The surface that the binder covers on this YgiT-type zinc finger protein runs from a loop near the N-terminus, across short strands, to a helix rich in charged side chains. The binder is a 93-residue helical miniprotein that meets it with its first two helices and the loop between them. Every structure and outcome here is a computational prediction, and none comes from an assay.

The target sequence: MSSEEKMKCIICNSENIVRKKVEEEIKKGRDVVFVPVETLVCQNCGERYYDRRTIQFLEGIEEKVKKEEVNLETVGKVLKVVGI

The starting binder: MSLENLLDLALDTIVEVFNENGILLSREQMRKLDKAAKQVKSEITESELSPEEATEIAEKILSKFEDFTKDNEDITSGYEPVEEEVYERIKNA

Computed backbone of the complex, before any changes:
Amino acid sequence: MSSEEKMKCIICNSENIVRKKVEEEIKKGRDVVFVPVETLVCQNCGERYYDRRTIQFLEGIEEKVKKEEVNLETVGKVLKVVGI
Amino acid sequence: MSLENLLDLALDTIVEVFNENGILLSREQMRKLDKAAKQVKSEITESELSPEEATEIAEKILSKFEDFTKDNEDITSGYEPVEEEVYERIKNA
């Protein structure tokens, strides 16, 4: 058996890390754009960890969002409390 | 080998070796690694490189990445064994 260390979360040292589908945030001005990807996620603290292919995909989507070369669907609104 | 393919090989190898040594990379750390690779790319004038030069490229990328992460003890304290393994894999690729 390899003596390689078991992967641990660098934030909380938990070994409970699973691959799951998440929504990654991309900002476009005042808008937030969500992109579905799979990442490793610490189940104790929620920190996300990435491979190169996922980062390259996200960067490509970021560029397409900036150039308005992707279709976007509104999924919610950002609101603020006023008059208090 | 083209510079672009060599950089891709070096980055893939670095991440693989980090992961095999239990080192996970966050989104921000991956961006710093990419930044290191871009800086190394800007310092190279050749369009074709030998496999021996691939080890030098990987070494430069890791050095710049270390500079960007120097306050992260989890990465820097385990860094030297990762460097040697990266160099061996690139040399044998």

Each mutant is compared with the parent sequence, meaning the best design so far, and swaps are always in the binder.

The first mutant is p.Leu24Met, in the connecting loop, where leucine rests against the target's Met7 and Tyr49. It comes out behind in the prediction. No reliable pose emerges, so any explanation is tentative, but flexible methionine may fill this spot less snugly in the starting loop.

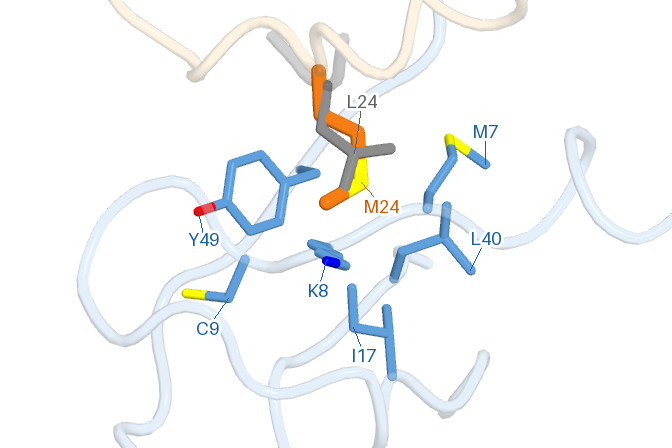
The p.Leu24Met site near target Met7, Ile17 and Tyr49, with the old side chain gray, the new one orange and target residues blue. Each close-up shows one of several predicted models, with close polar atoms joined by dashes; only those that persist from model to model count as bonds in the text.

In helix 2, p.Arg27Lys replaces an arginine that forms a salt bridge with target Glu24, hydrogen-bonds to the backbone of target Glu25 and lies against target Tyr50. The swap is predicted to be harmless but no improvement, and the parent stays. Lysine keeps the salt bridge and the tyrosine contact, which may be enough. The Glu25 bond goes, as do the main-chain bond from binder Leu25 to target Tyr50 and the contact of binder Met30 with target Ile55.

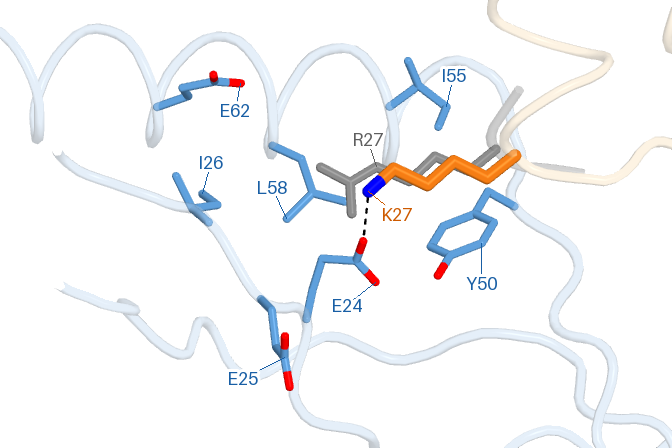
The p.Arg27Lys swap beside target Glu24, Glu25 and Tyr50.

Next is p.Leu11Phe/p.Asn21Gln/p.Leu25Gly/p.Arg31Tyr. Leu11 leans on target Arg52 and Leu25 makes that main-chain bond, while Asn21 and Arg31 only graze target Glu5 and Glu62, respectively. The set is computed to be very unfavorable, and the binder cannot be placed with confidence. Glycine could loosen the loop, or the new rings could crowd their neighbors, but the effects cannot be separated.

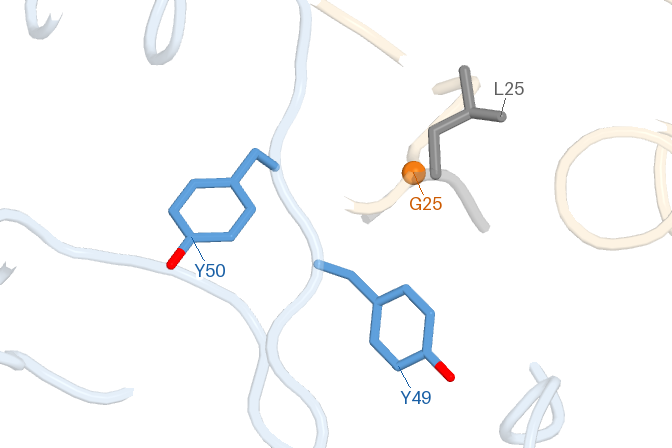
The p.Leu25Gly swap near target Tyr49 and Tyr50.

In p.Glu20Met/p.Ser26Ala/p.Arg27Gln/p.Met30Thr, the first two positions have only glancing contacts. Arg27 holds target Glu24, Glu25 and Tyr50, and Met30 lies against target Arg52 and Ile55. This mutant falls far behind in the prediction, without a dependable pose. Losing a positive charge and shortening a hydrophobic side chain together plausibly undermines the start of helix 2.

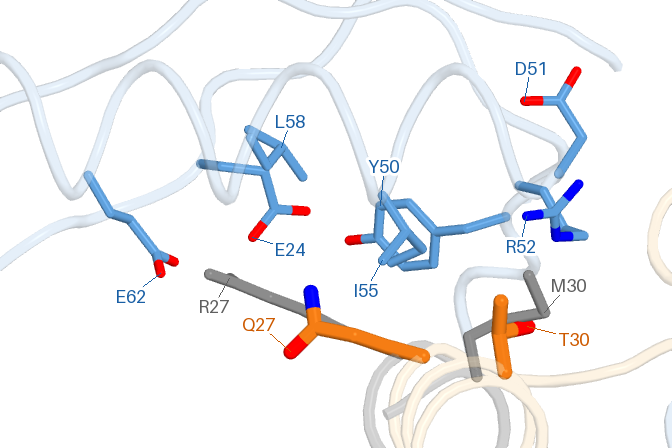
The p.Arg27Gln/p.Met30Thr swaps near target Glu24, Tyr50, Arg52 and Ile55.

The mutant p.Asp12Gly/p.Glu85Ala changes a helix 1 aspartate that bridges target Arg52 and Arg53, along with a helix 4 glutamate that has no lasting target contact. It is predicted to be very harmful, and the docking becomes uncertain. The likelier cause is position 12, where glycine removes the arginines' charge partner and tends to destabilize a helix.

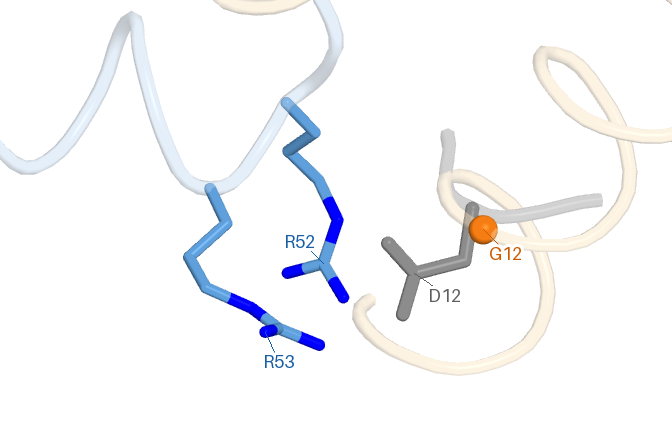
The p.Asp12Gly swap facing target Arg52 and Arg53.

One turn earlier, p.Asp8Gly alters a residue that engages target Arg52 through both a salt bridge and its own backbone. The swap is computed to be unfavorable, with no settled pose. Glycine still offers a backbone, so the missing carboxylate or a looser helix is the probable cost.

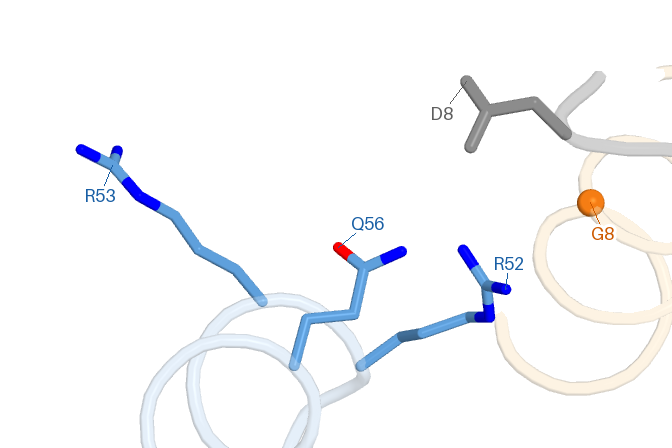
The p.Asp8Gly swap near target Arg52, Arg53 and Gln56.

With p.Glu20Gln/p.Arg27Asn, amides replace a glutamate that skims target Glu4 and Glu5 and the arginine paired with target Glu24. The pair comes out behind in the prediction. Gln20 makes no lasting contact, while Asn27 stays against target Tyr50 and hydrogen-bonds to the backbone of target Arg48 and Tyr50. Those bonds apparently do not make up for the lost salt bridge, and binder Leu25 also loses its main-chain bond.

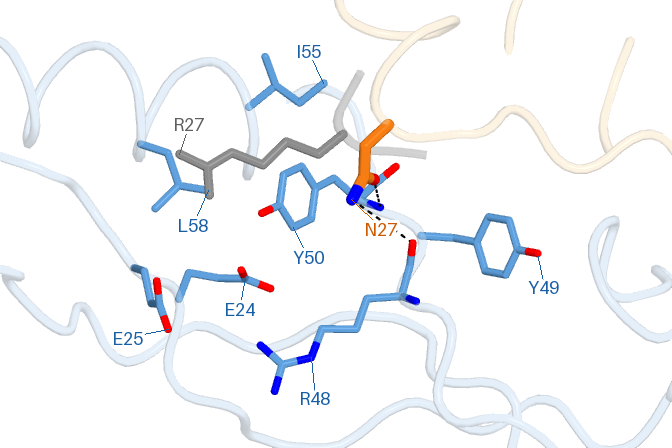
The p.Arg27Asn swap near target Glu24, Arg48 and Tyr50.

The mutant p.Asp8Gln/p.Glu85Ser again changes the aspartate bound to target Arg52, together with the glutamate away from the interface. It is predicted to be harmful and yields no trustworthy pose. Glutamine suits a helix and can hydrogen-bond, so this points toward charge mattering at position 8, although the second swap could contribute.

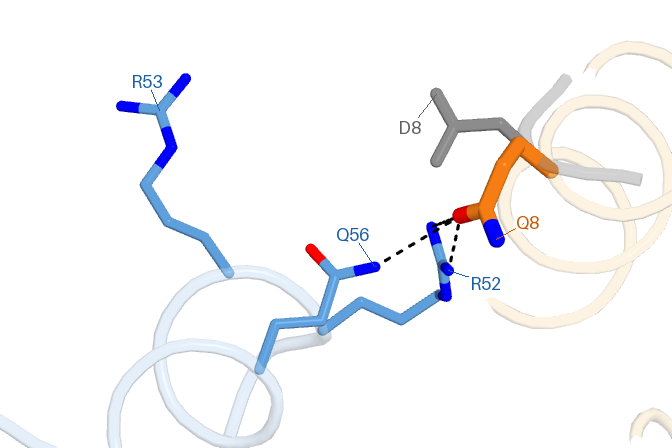
The p.Asp8Gln swap beside target Arg52, Arg53 and Gln56.

Further along helix 1, p.Val15Gln replaces a valine nestled against target Arg52. The prediction puts it behind the parent and leaves its placement unresolved. An arginine's carbon stem is nonpolar, and a compact hydrophobic neighbor probably covers it better than a long, polar one.

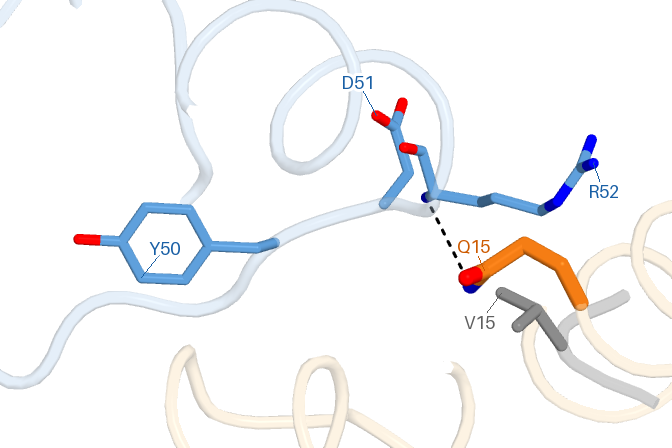
The p.Val15Gln swap near target Tyr50, Asp51 and Arg52.

In p.Leu11Gly/p.Asp34Glu, the leucine lies against target Arg52, and the helix 2 aspartate sits close to the like charge of target Glu59. This mutant comes out ahead in the prediction and becomes the parent sequence. Gly11 only brushes the arginine, but Glu34 forms a salt bridge with it and lies against target Gln56, though still near Glu59. Binder Lys38 now pairs with that glutamate. The extra methylene may supply the reach, or removing leucine may make room, and neither swap is tried alone.

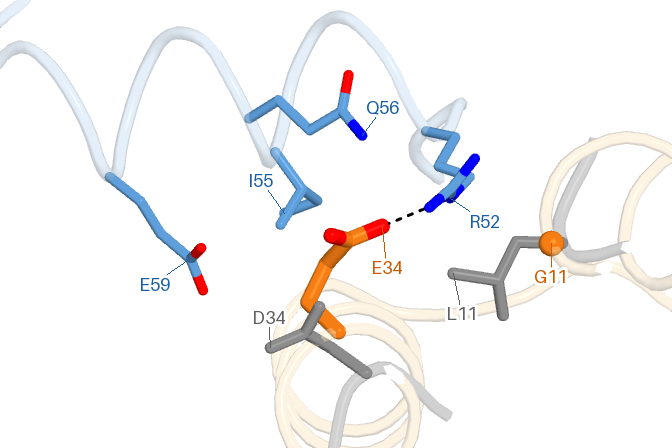
The p.Leu11Gly/p.Asp34Glu swaps with target Arg52, Gln56 and Glu59.

Then p.Glu34Pro replaces the glutamate that has just reached target Arg52 and Gln56. It is computed to be strongly unfavorable, and no convincing complex forms. Proline removes the charge and also lacks the amide hydrogen a helix needs, so the damage may be to both the contact and helix 2 itself.

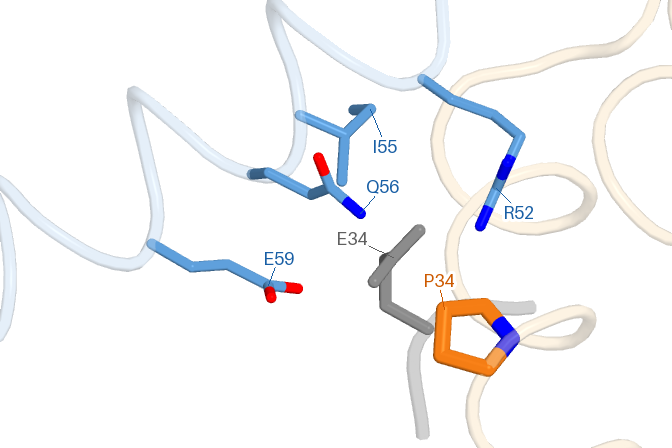
The p.Glu34Pro swap opposite target Arg52, Gln56 and Glu59.

The mutant p.Asp8Ala/p.Arg27His/p.Met30Phe/p.Lys38Ile spans both helices. In this parent, Asp8 bonds to target Arg52 through its backbone, Arg27 and Lys38 pair with target Glu24 and Glu59, and Met30 lies along the target from Tyr50 to Ile55. The combination is predicted to be very harmful, with no credible pose. It strips several charges and puts a rigid ring in place of a pliable chain, any of which could be responsible.

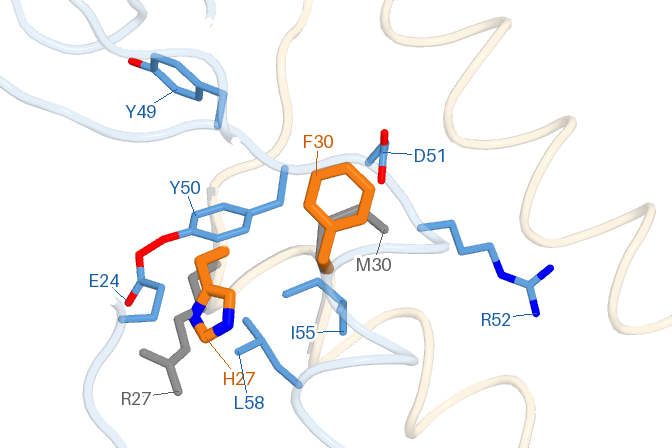
The p.Arg27His/p.Met30Phe swaps, laid onto the parent's pose, near target Glu24, Tyr50, Arg52 and Ile55.

Back in the loop, p.Leu24Ile changes the shape of the side chain against target Met7 and Tyr49. It comes out behind in the prediction. Isoleucine keeps both partners and adds target Ile10, while binder Arg31 and Glu34 pick up target Ile55. However, binder Leu25 loses its main-chain bond and binder Arg27 its bond to target Glu25. Branching close to the backbone may shift the loop at a cost that extra packing does not repay.

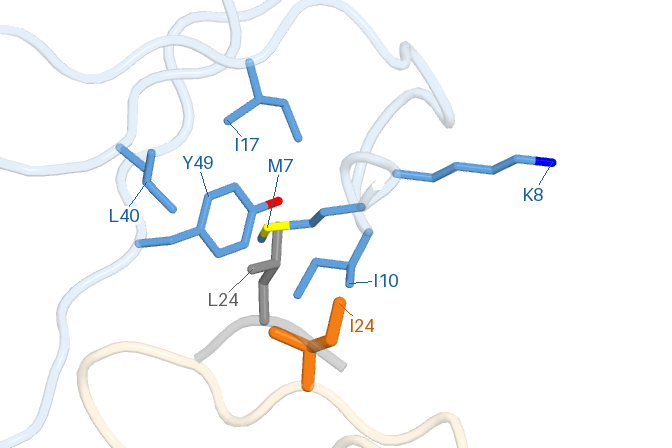
The p.Leu24Ile swap among target Met7, Ile10 and Tyr49.

The swap p.Arg27Lys returns, now alongside Gly11 and Glu34, with the arginine still holding target Glu24, Glu25 and Tyr50. Here it is predicted to be helpful and is carried forward. Lysine again keeps the Glu24 salt bridge and Tyr50 contact, and the main-chain bond at binder Leu25 is again lost. This time binder Arg31 gains a salt bridge to target Glu59, and binder Glu34 is no longer close to that like charge. The benefit may therefore lie in how helix 2 settles, which would explain its dependence on the parent.

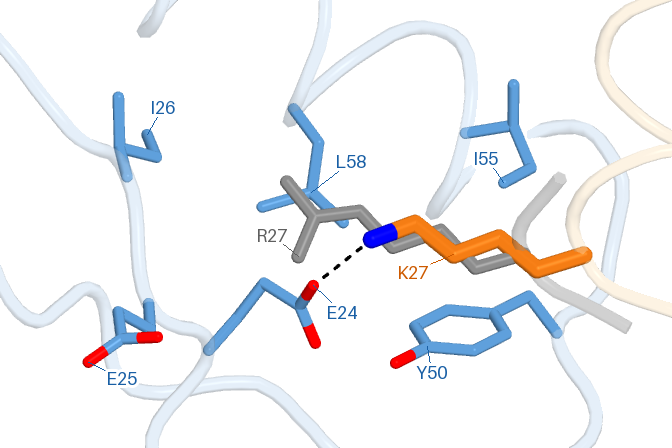
The p.Arg27Lys swap in the updated binder, beside target Glu24, Glu25 and Tyr50.

In p.Asp8Asn/p.Asp12Gly, both of these helix 1 aspartates change. Asp8 bonds to target Arg52 through its backbone, and Asp12 bridges target Arg52 and Arg53. The mutant lands far behind in the prediction. Both replacements keep only a faint touch on Arg52, which suggests that Glu34 alone is not a sufficient acidic partner for this positive patch.

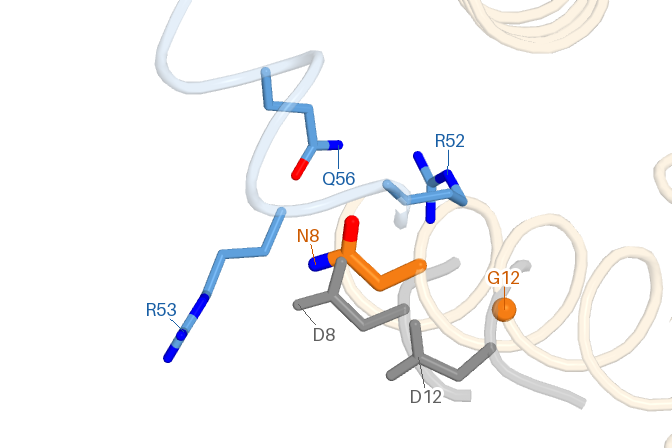
The p.Asp8Asn/p.Asp12Gly swaps facing target Arg52, Arg53 and Gln56.

The loop mutant p.Leu24Phe/p.Leu25Lys replaces the leucine against target Met7 and Tyr49 and its neighbor, which now only grazes that tyrosine. It is computed to be very unfavorable and finds no reliable pose. The ring may be too bulky at position 24, or lysine may deprive the loop of hydrophobic support at 25.

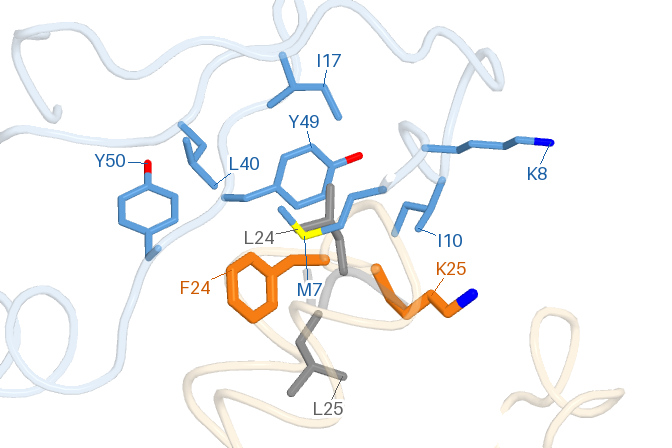
The p.Leu24Phe/p.Leu25Lys swaps, laid onto the parent's pose, near target Met7, Tyr49 and Tyr50.

In p.Asn21His/p.Leu24Met/p.Leu25Phe/p.Ser26Thr, Leu24 is the only old residue with firm contacts, to target Met7 and Tyr49. Leu25 and Ser26 skim that tyrosine, and Asn21 has no regular partner. The set is computed to be favorable and becomes the parent sequence. Met24 extends the packing to target Ile17, Phe25 restores the main-chain bond to target Tyr50, Thr26 settles against target Glu47 and Tyr49, and His21 brushes target Glu5. Since Met24 alone was predicted to hurt the starting design, it probably depends on its new neighbors or the earlier swaps, and no single residue can take the credit.

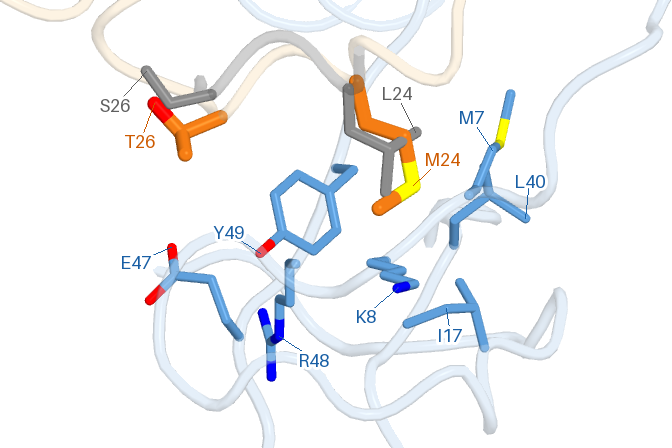
The p.Leu24Met/p.Ser26Thr swaps against target Met7, Ile17, Glu47 and Tyr49.

In helix 2, p.Gln29Arg alters a residue that makes only passing contact with target Ile10. It comes out level in the prediction and is not kept. Arginine touches the same isoleucine just as lightly, and its charge seems to find no partner.

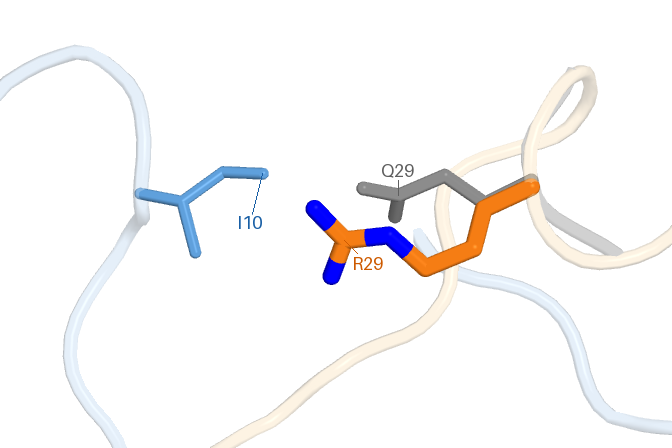
The p.Gln29Arg swap near target Ile10.

The swap p.Asn72Met falls in a binder loop with no consistent target contact. It is predicted to be neutral, so the parent stands. Methionine makes no lasting contact either, presumably because the site is too distant.

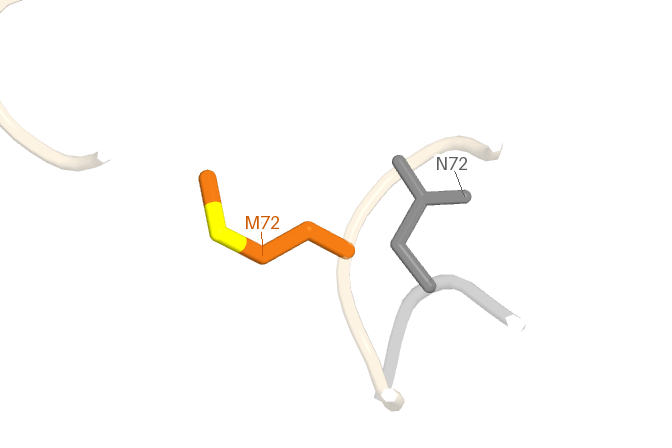
The p.Asn72Met swap, with no target residue close enough to be drawn.

The best design overall is thus p.Leu11Gly/p.Asn21His/p.Leu24Met/p.Leu25Phe/p.Ser26Thr/p.Arg27Lys/p.Asp34Glu. It comes out far ahead of the start in the prediction, with a confidently modelled interface.

Its sequence: MSLENLLDLAGDTIVEVFNEHGIMFTKEQMRKLEKAAKQVKSEITESELSPEEATEIAEKILSKFEDFTKDNEDITSGYEPVEEEVYERIKNA

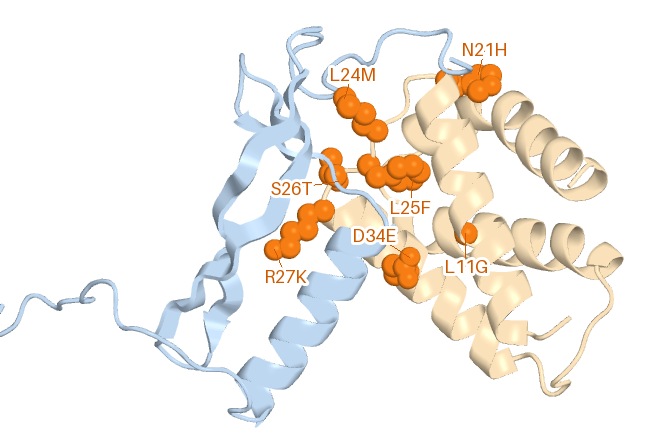
The whole final complex, with the target pale blue, the binder pale orange and the side chains that differ from the start as orange spheres.

Against this target, the predictions favor a binder that surrounds target Arg52. That means acids at binder positions 8 and 12, the latter also reaching target Arg53, a glutamate at 34, and nonpolar Val15 and Met30 against the arginine. They also favor positive side chains facing the target's glutamates, with Lys27 at Glu24, Arg31 at Glu59 and Glu62, and Lys38 at Glu59, although positions 31 and 38 are never changed alone. In the binder's loop, the preferred Met24, Phe25 and Thr26 are best taken as a unit, covering target Met7, Ile17 and Tyr49 and pairing with the backbone of target Tyr50, while binder Asn19 rests on target Met7.

The predictions disfavor neutralizing position 8, 12 or 27, putting glutamine at 15 or proline at 34, and using isoleucine at 24 or phenylalanine there with lysine beside it. The swaps at 29 and 72 offer no computed gain. At 24 and 27, the same swap fares differently in different parents, so each side chain is best judged together with the rest of the interface.